HypA is a hydrogenase maturation factor, here from Gammaproteobacteria, that helps deliver nickel to hydrogenase enzymes. The binder is a nanobody of 120 residues, numbered sequentially along its chain rather than by an antibody scheme. All structures and binding outcomes here are computed predictions, not experimental measurements.

Target sequence: MHELSLCRALIDQLQQQAAVSGFSRVTQIWLEVGVLAAVVPEAMQFGFEAASHGTLAQGAQLHIIRLPAEAYCRACGVKTDIQQRYQPCPHCGEFQLEVVSGETLSVRELEVE

Starting nanobody: QVQLQESGGGLVQAGGSLRLSCAASGSISIFYRLGWYRQAPGKQRELVAHSYKDGSLKYADSVKGRFTISRDNAKNTVYLQMNSLKPEDTAVYYCNAALQVTENFFINYWGQGTQVTVSS

Backbone model:
Amino acid sequence: MHELSLCRALIDQLQQQAAVSGFSRVTQIWLEVGVLAAVVPEAMQFGFEAASHGTLAQGAQLHIIRLPAEAYCRACGVKTDIQQRYQPCPHCGEFQLEVVSGETLSVRELEVE
Amino acid sequence: QVQLQESGGGLVQAGGSLRLSCAASGSISIFYRLGWYRQAPGKQRELVAHSYKDGSLKYADSVKGRFTISRDNAKNTVYLQMNSLKPEDTAVYYCNAALQVTENFFINYWGQGTQVTVSS
């Protein structure tokens, strides 16, 4: 299960960060997720609750921030925001977009105790 | 292990003063921002004061002129001096420390809170 595996990786990252930054419990997480990251926010929330049980993140609130993706058009040279990987360039209409961002997720901010 | 522990809360009559302390278990000089927040029952947590690493200070309008935030880096302690207290200042007061880990990654540390009750 994709989202559950991502949640387990997130919690491992939090445990590693706790050793470096000196905290023992996470109460809130802001996660930035690109619109092209193939993540279903509701599945991520559900997977997080399951994966966090018995860890430093148990009971933590997960906030998912959707970030726009950007692409470069090879036909007209315009850099533009996109919502889908395979869409026409909004400026020139050609199917020549190359994605440059919006495919990943990252932790933006933690609240800890 | 960085932990924040507030103390100095209690019951005080209106017009009185209290000094809150927040003891950190590690160096406070690493934080770009230290602060105090408060939460009254049934209300959202609100900013009271910030102390920034560059020395600048910020206060909520409701406490300007009455409250003073300060720090003692040698004792790893943040203070909130509260003068001319009003019943509206009744709340749980929380210490906060904000660490910038990287350009785009932040960690906010919170204490457990100390109760301040101002009676008329």

The site on HypA combines a strand running from V107 to E113, a helix bearing Q17 and S21, and the loop residues G22 and F23. The nanobody lays its CDR3 along the strand, where binder F106, N108 and framework W110 make backbone hydrogen bonds. Binder F105, I107 and Y109 face the surface between strand and helix, and the nanobody's N-terminus meets the loop. The two chains have similar numbers here, so the owner of each residue matters.

The first trial makes the CDR3 mutation N108R, and the modelled interaction gets much stronger. The asparagine hydrogen-bonds to target E109 and rests against E111. Arginine keeps the backbone bonds to target L110 and V112 and forms salt bridges with both glutamates. A long, positively charged side chain probably suits this acidic face of the strand better than a short, neutral one. This variant becomes the current lead.

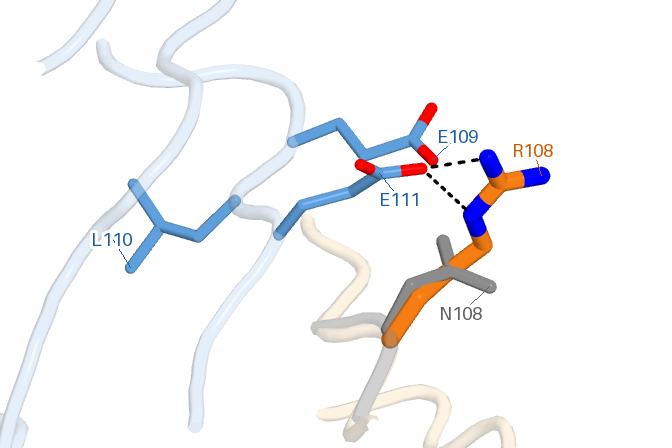
N108R beside target E109, L110 and E111, with the old side chain in gray, the new one in orange and target residues in blue. In every panel, a dashed line is a polar contact in that particular model; the description keeps to bonds found in a majority of the models.

Trial 2 introduces N104Y in CDR3, which scores below the current lead. The asparagine only grazes target V107 and R108, and the tyrosine only grazes target R108. The larger ring gains no real packing, but these faint contacts do not explain the loss. N104 stays.

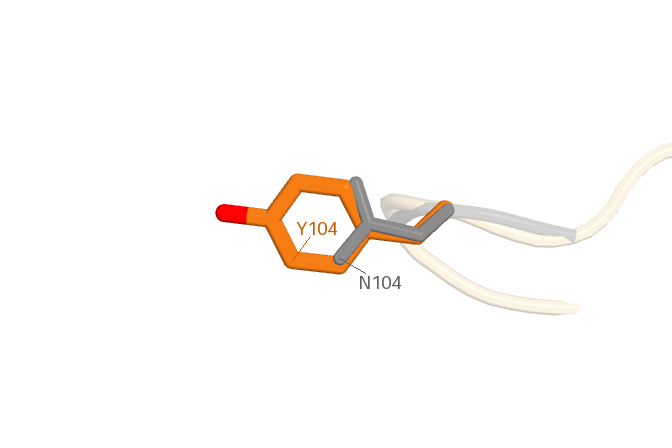
Close-up of N104Y, with no target residue near enough to be drawn.

In trial 3, F105E is predicted to be strongly deleterious. The phenylalanine lies against target Q17, V107, E109 and L110, whereas the glutamate variant cannot be placed on the target with confidence. A charge is probably a poor match for the nonpolar valine and leucine, and the mutation is dropped.

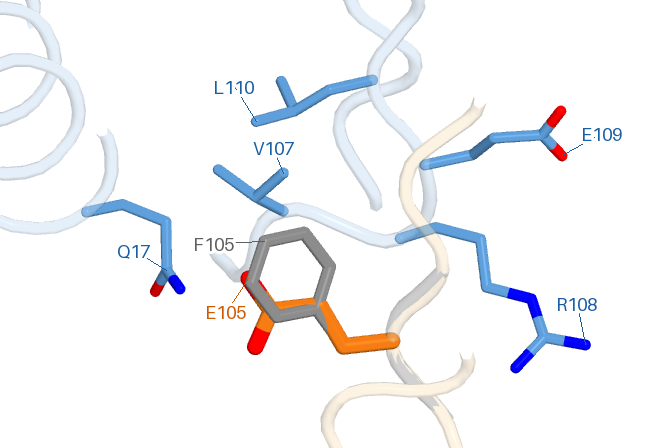
F105E with target Q17, V107, R108, E109 and L110.

Trial 4 tests F105T, which scores far below the current lead. Threonine hydrogen-bonds to the backbone of target V107, and binder I107 picks up contact with target F23, but the ring's packing disappears. The new polar bond seems a poor exchange for that buried surface, and the lead is unchanged.

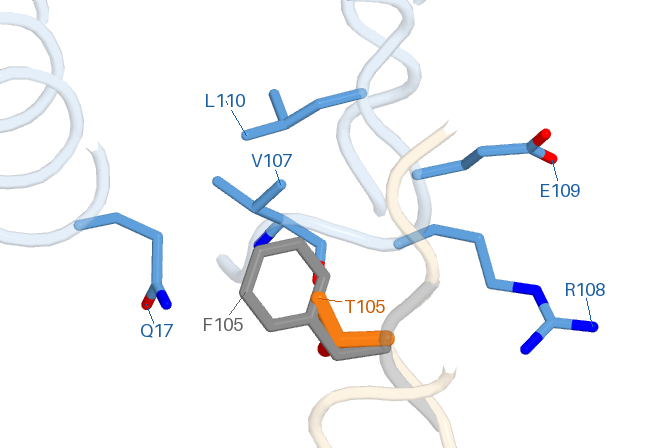
F105T shown against target Q17 and the strand from V107 to L110.

With F105V in trial 5, the modelled interaction gets much weaker, and no reliable pose emerges. Valine is nonpolar, so hydrophobicity alone is not enough. Like threonine, it is short and branches at the β-carbon, and it may fail to reach the surface that the ring covers. F105 is retained.

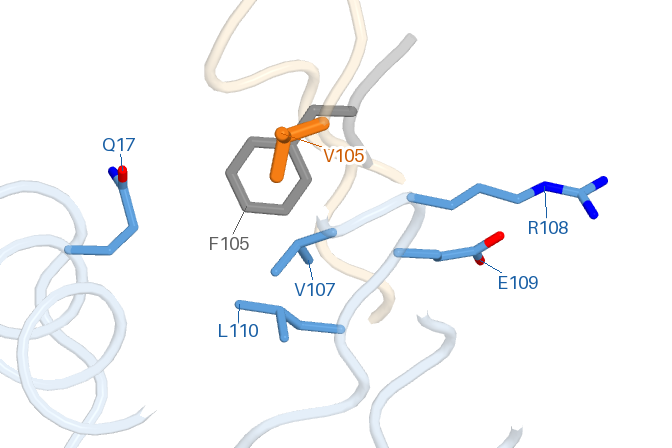
F105V near target Q17, V107 and L110.

Trial 6 makes N104D, which is predicted to be neutral. Aspartate has nearly the shape of asparagine and brushes target V107 and R108 just as lightly. Its negative charge finds no salt bridge with that arginine, and the current lead keeps N104.

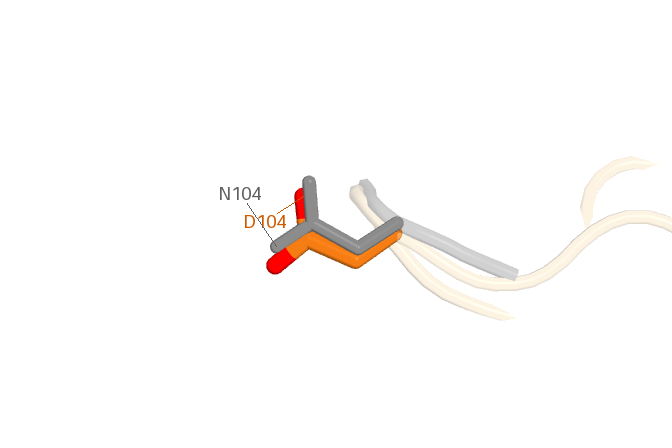
Close-up of N104D, where no target residue lies within drawing range.

In trial 7, the CDR3 mutation I107H scores far below the current lead. The isoleucine nestles against target Q17, L110 and V112, while the histidine variant has no dependable bound position. A flat, polar ring probably fits this largely aliphatic surface badly, and it is not kept.

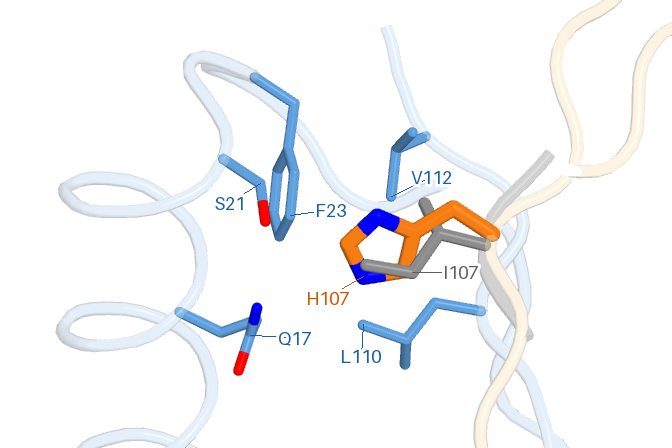
I107H among target Q17, S21, F23, L110 and V112.

Trial 8 tries I107M, and the predicted effect is strongly deleterious. Methionine is nonpolar and similar in volume to isoleucine, yet the model again settles on no convincing complex. The position may need isoleucine's compact, branched shape, which also favors a strand conformation. I107 remains.

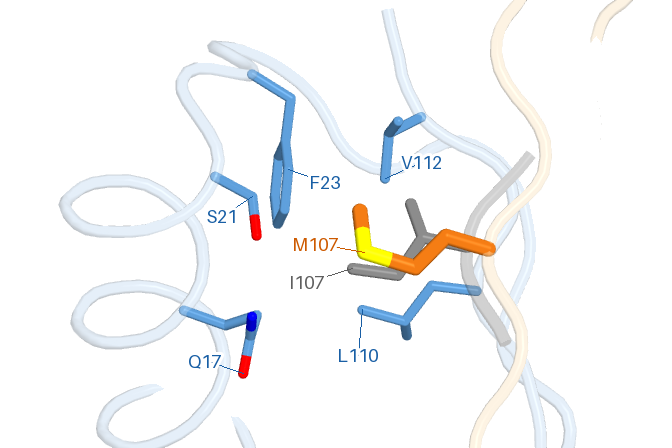
I107M with target Q17, S21, F23, L110 and V112 around it.

Trial 9 introduces A98M in CDR3, and the modelled interaction gets stronger. Alanine has no consistent contact with the target, and methionine only skims target E109. Elsewhere, binder Q1 trades its contact with target G22 for a hydrogen bond to the backbone of S24, and binder I107 gains packing on target F23. Binder R108 loses its packing, though not its salt bridge, with target E111, and binder W110 loses its backbone bond to target V112. The benefit may be indirect, through the way CDR3 sits, but the contacts do not settle this. M98 joins the current lead.

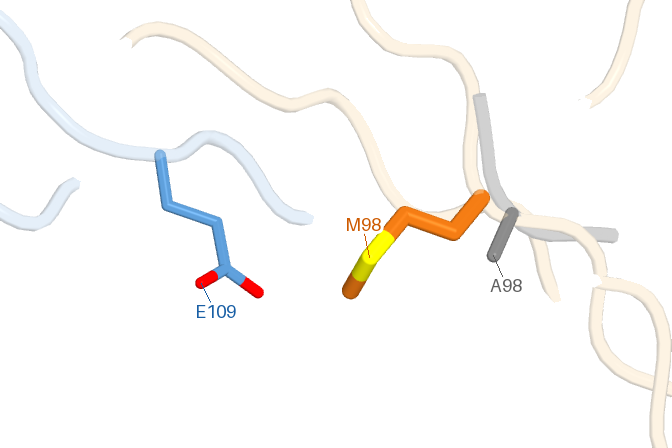
A98M and target E109.

In trial 10, F105M scores level with the current lead. Methionine covers target Q17, V107 and L110, just as phenylalanine does in this design. Aromaticity therefore seems dispensable if the side chain is nonpolar and long enough. With no gain, F105 stays.

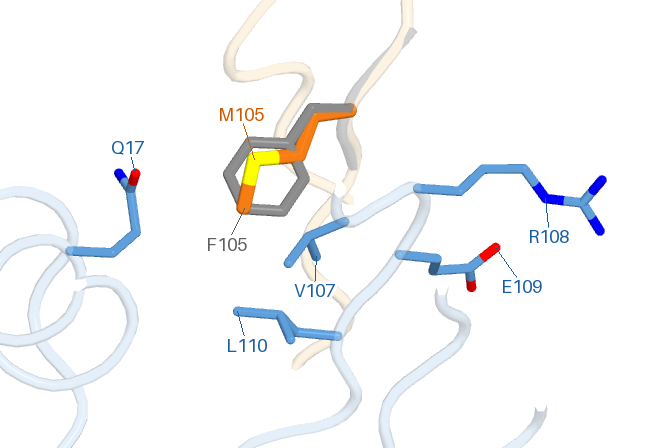
F105M alongside target Q17, V107 and L110.

Trial 11 makes the CDR3 mutation Y109W, which is predicted to be beneficial. The tyrosine hydrogen-bonds to the backbone of target S21 and touches V112. Tryptophan gives up that bond but spreads across target S21, F23, V112 and E113, while binder R108 regains its packing on target E111. Broader coverage appears to outweigh the lost hydrogen bond, and W109 is carried forward.

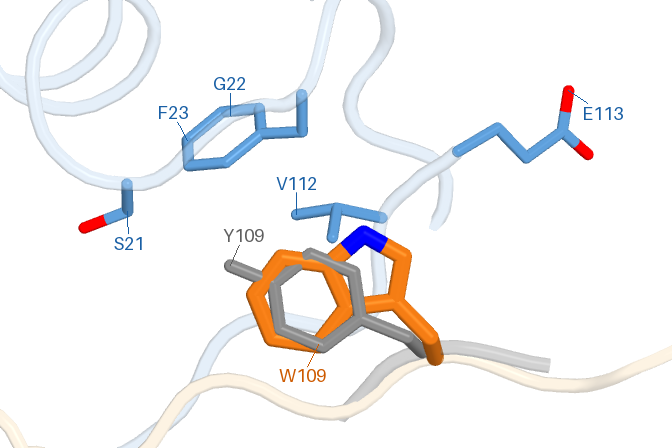
Y109W with target S21, G22, F23, V112 and E113.

Trial 12 makes the reversion R108N, and the modelled interaction gets much weaker. In the current lead, the arginine lies against target W30, E109 and E111 and forms salt bridges with the glutamates. Asparagine keeps the backbone bonds, but its side chain offers only a hydrogen bond to target E109. Binder W110 also loses a hydrogen bond to target E111. This mirrors the first trial and suggests that charge and reach still matter in the altered loop, so the arginine stays.

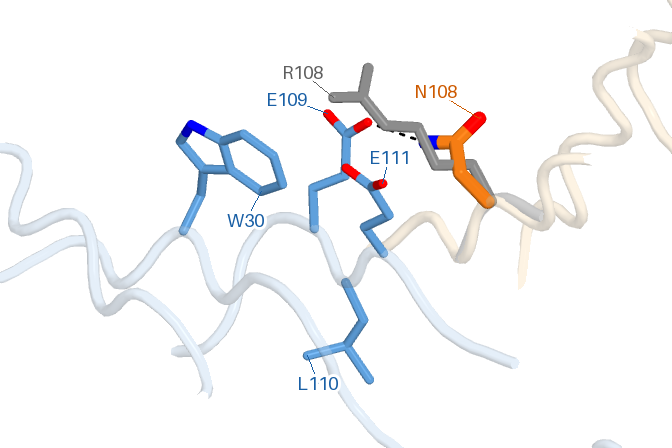
R108N beside target W30, E109, L110 and E111.

In trial 13, F105L is predicted to be neutral. Of the phenylalanine's partners, target Q17, V107 and L110, leucine keeps only V107, although binder V101 now meets target Q17 and may compensate. Leucine is longer than valine and branches farther from the backbone, which may explain why it is tolerated. The lead does not change.

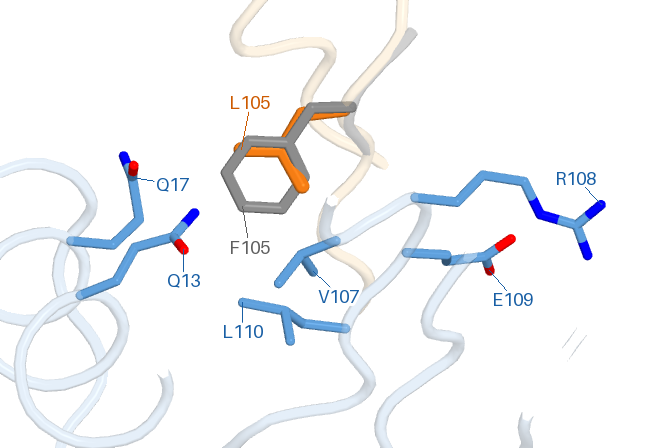
F105L with target Q13, Q17 and the strand from V107 to L110.

Trial 14 tests F106Q in CDR3, which scores below the current lead. Both residues make backbone bonds to target R108 and L110. Glutamine adds contact with target E109, while binder R108 loses contact with target W30. The ring may help organize the loop or its neighboring side chains, though the contacts leave the cause uncertain. F106 is kept.

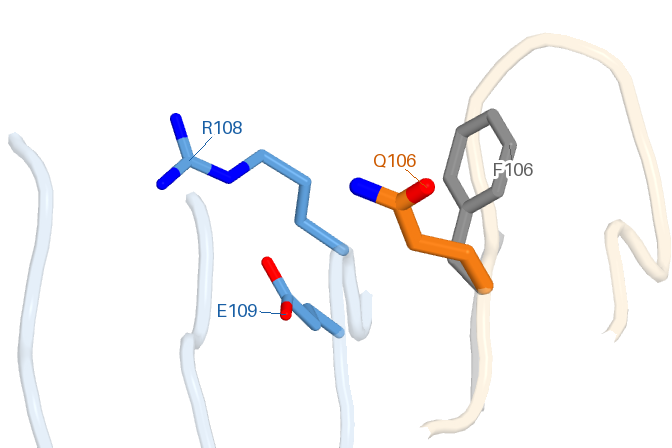
F106Q next to target R108 and E109.

With R108K in trial 15, the modelled interaction is essentially unchanged. Lysine preserves the backbone bonds and the salt bridge to target E109, but lacks arginine's contacts with target W30 and E111. Set beside the asparagine result, this suggests that a long, positive side chain reaching target E109 supplies most of the benefit. The current lead retains arginine.

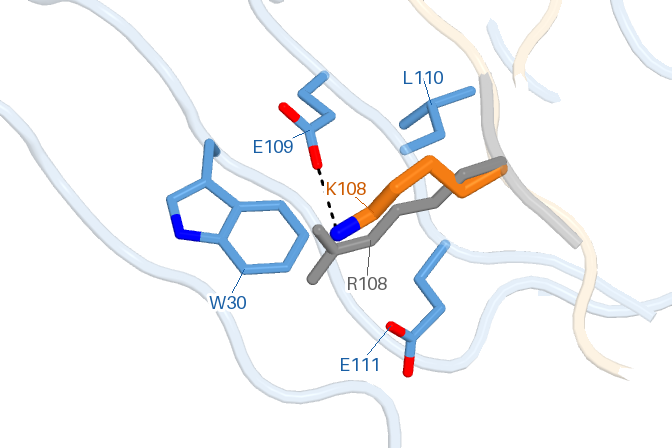
R108K with target W30, E109, L110 and E111.

Trial 16 introduces I107Q, which is predicted to be strongly deleterious. Glutamine hydrogen-bonds to target S21 and still touches F23 and L110, but loses isoleucine's packing on Q17 and V112. Binder F106 gains contact with target E109. As with histidine and methionine, the likely problem is the loss of a closely fitting, branched nonpolar group, and the mutation is discarded.

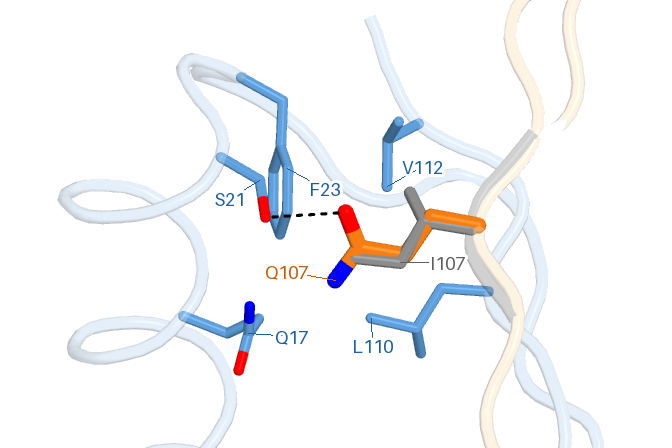
I107Q among target Q17, S21, F23, L110 and V112.

The best design is the lead from trial 11, carrying A98M, N108R and Y109W. It scores far above the starting nanobody, and its interface is predicted with confidence.

Final nanobody: QVQLQESGGGLVQAGGSLRLSCAASGSISIFYRLGWYRQAPGKQRELVAHSYKDGSLKYADSVKGRFTISRDNAKNTVYLQMNSLKPEDTAVYYCNAMLQVTENFFIRWWGQGTQVTVSS

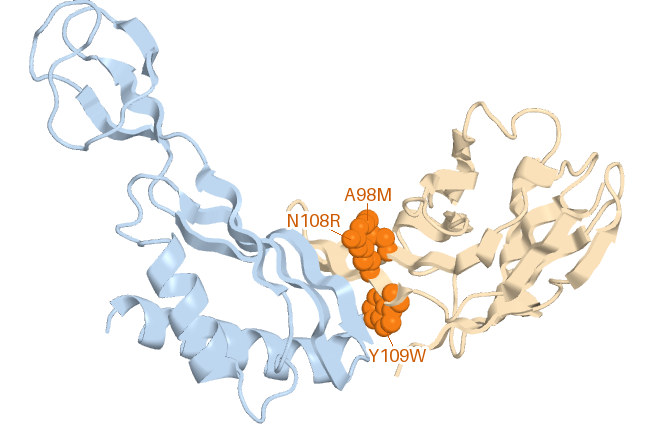
The whole final complex, with HypA in pale blue, the nanobody in pale orange and the side chains that differ from the start as orange spheres.

The predictions favor a CDR3 that pairs with HypA's strand through the backbone of binder positions 106 and 108, with side chains matched to each face. Toward the glutamates, binder position 108 does best with arginine or lysine. Toward the helix, binder 105 needs a sizeable nonpolar residue such as phenylalanine, methionine or leucine, and binder 107 favors isoleucine over every replacement tried. Tryptophan at binder 109 covers the patch around target F23 and V112. Methionine at binder 98 and phenylalanine at 106 are also favored, possibly for indirect reasons.

On the binder, the changes to avoid are short or acidic residues at 105, polar or unbranched replacements at 107, asparagine at 108, glutamine at 106 and tyrosine at the peripheral position 104. Along the face between strand and helix, the models favor well-fitted nonpolar packing over an added hydrogen bond.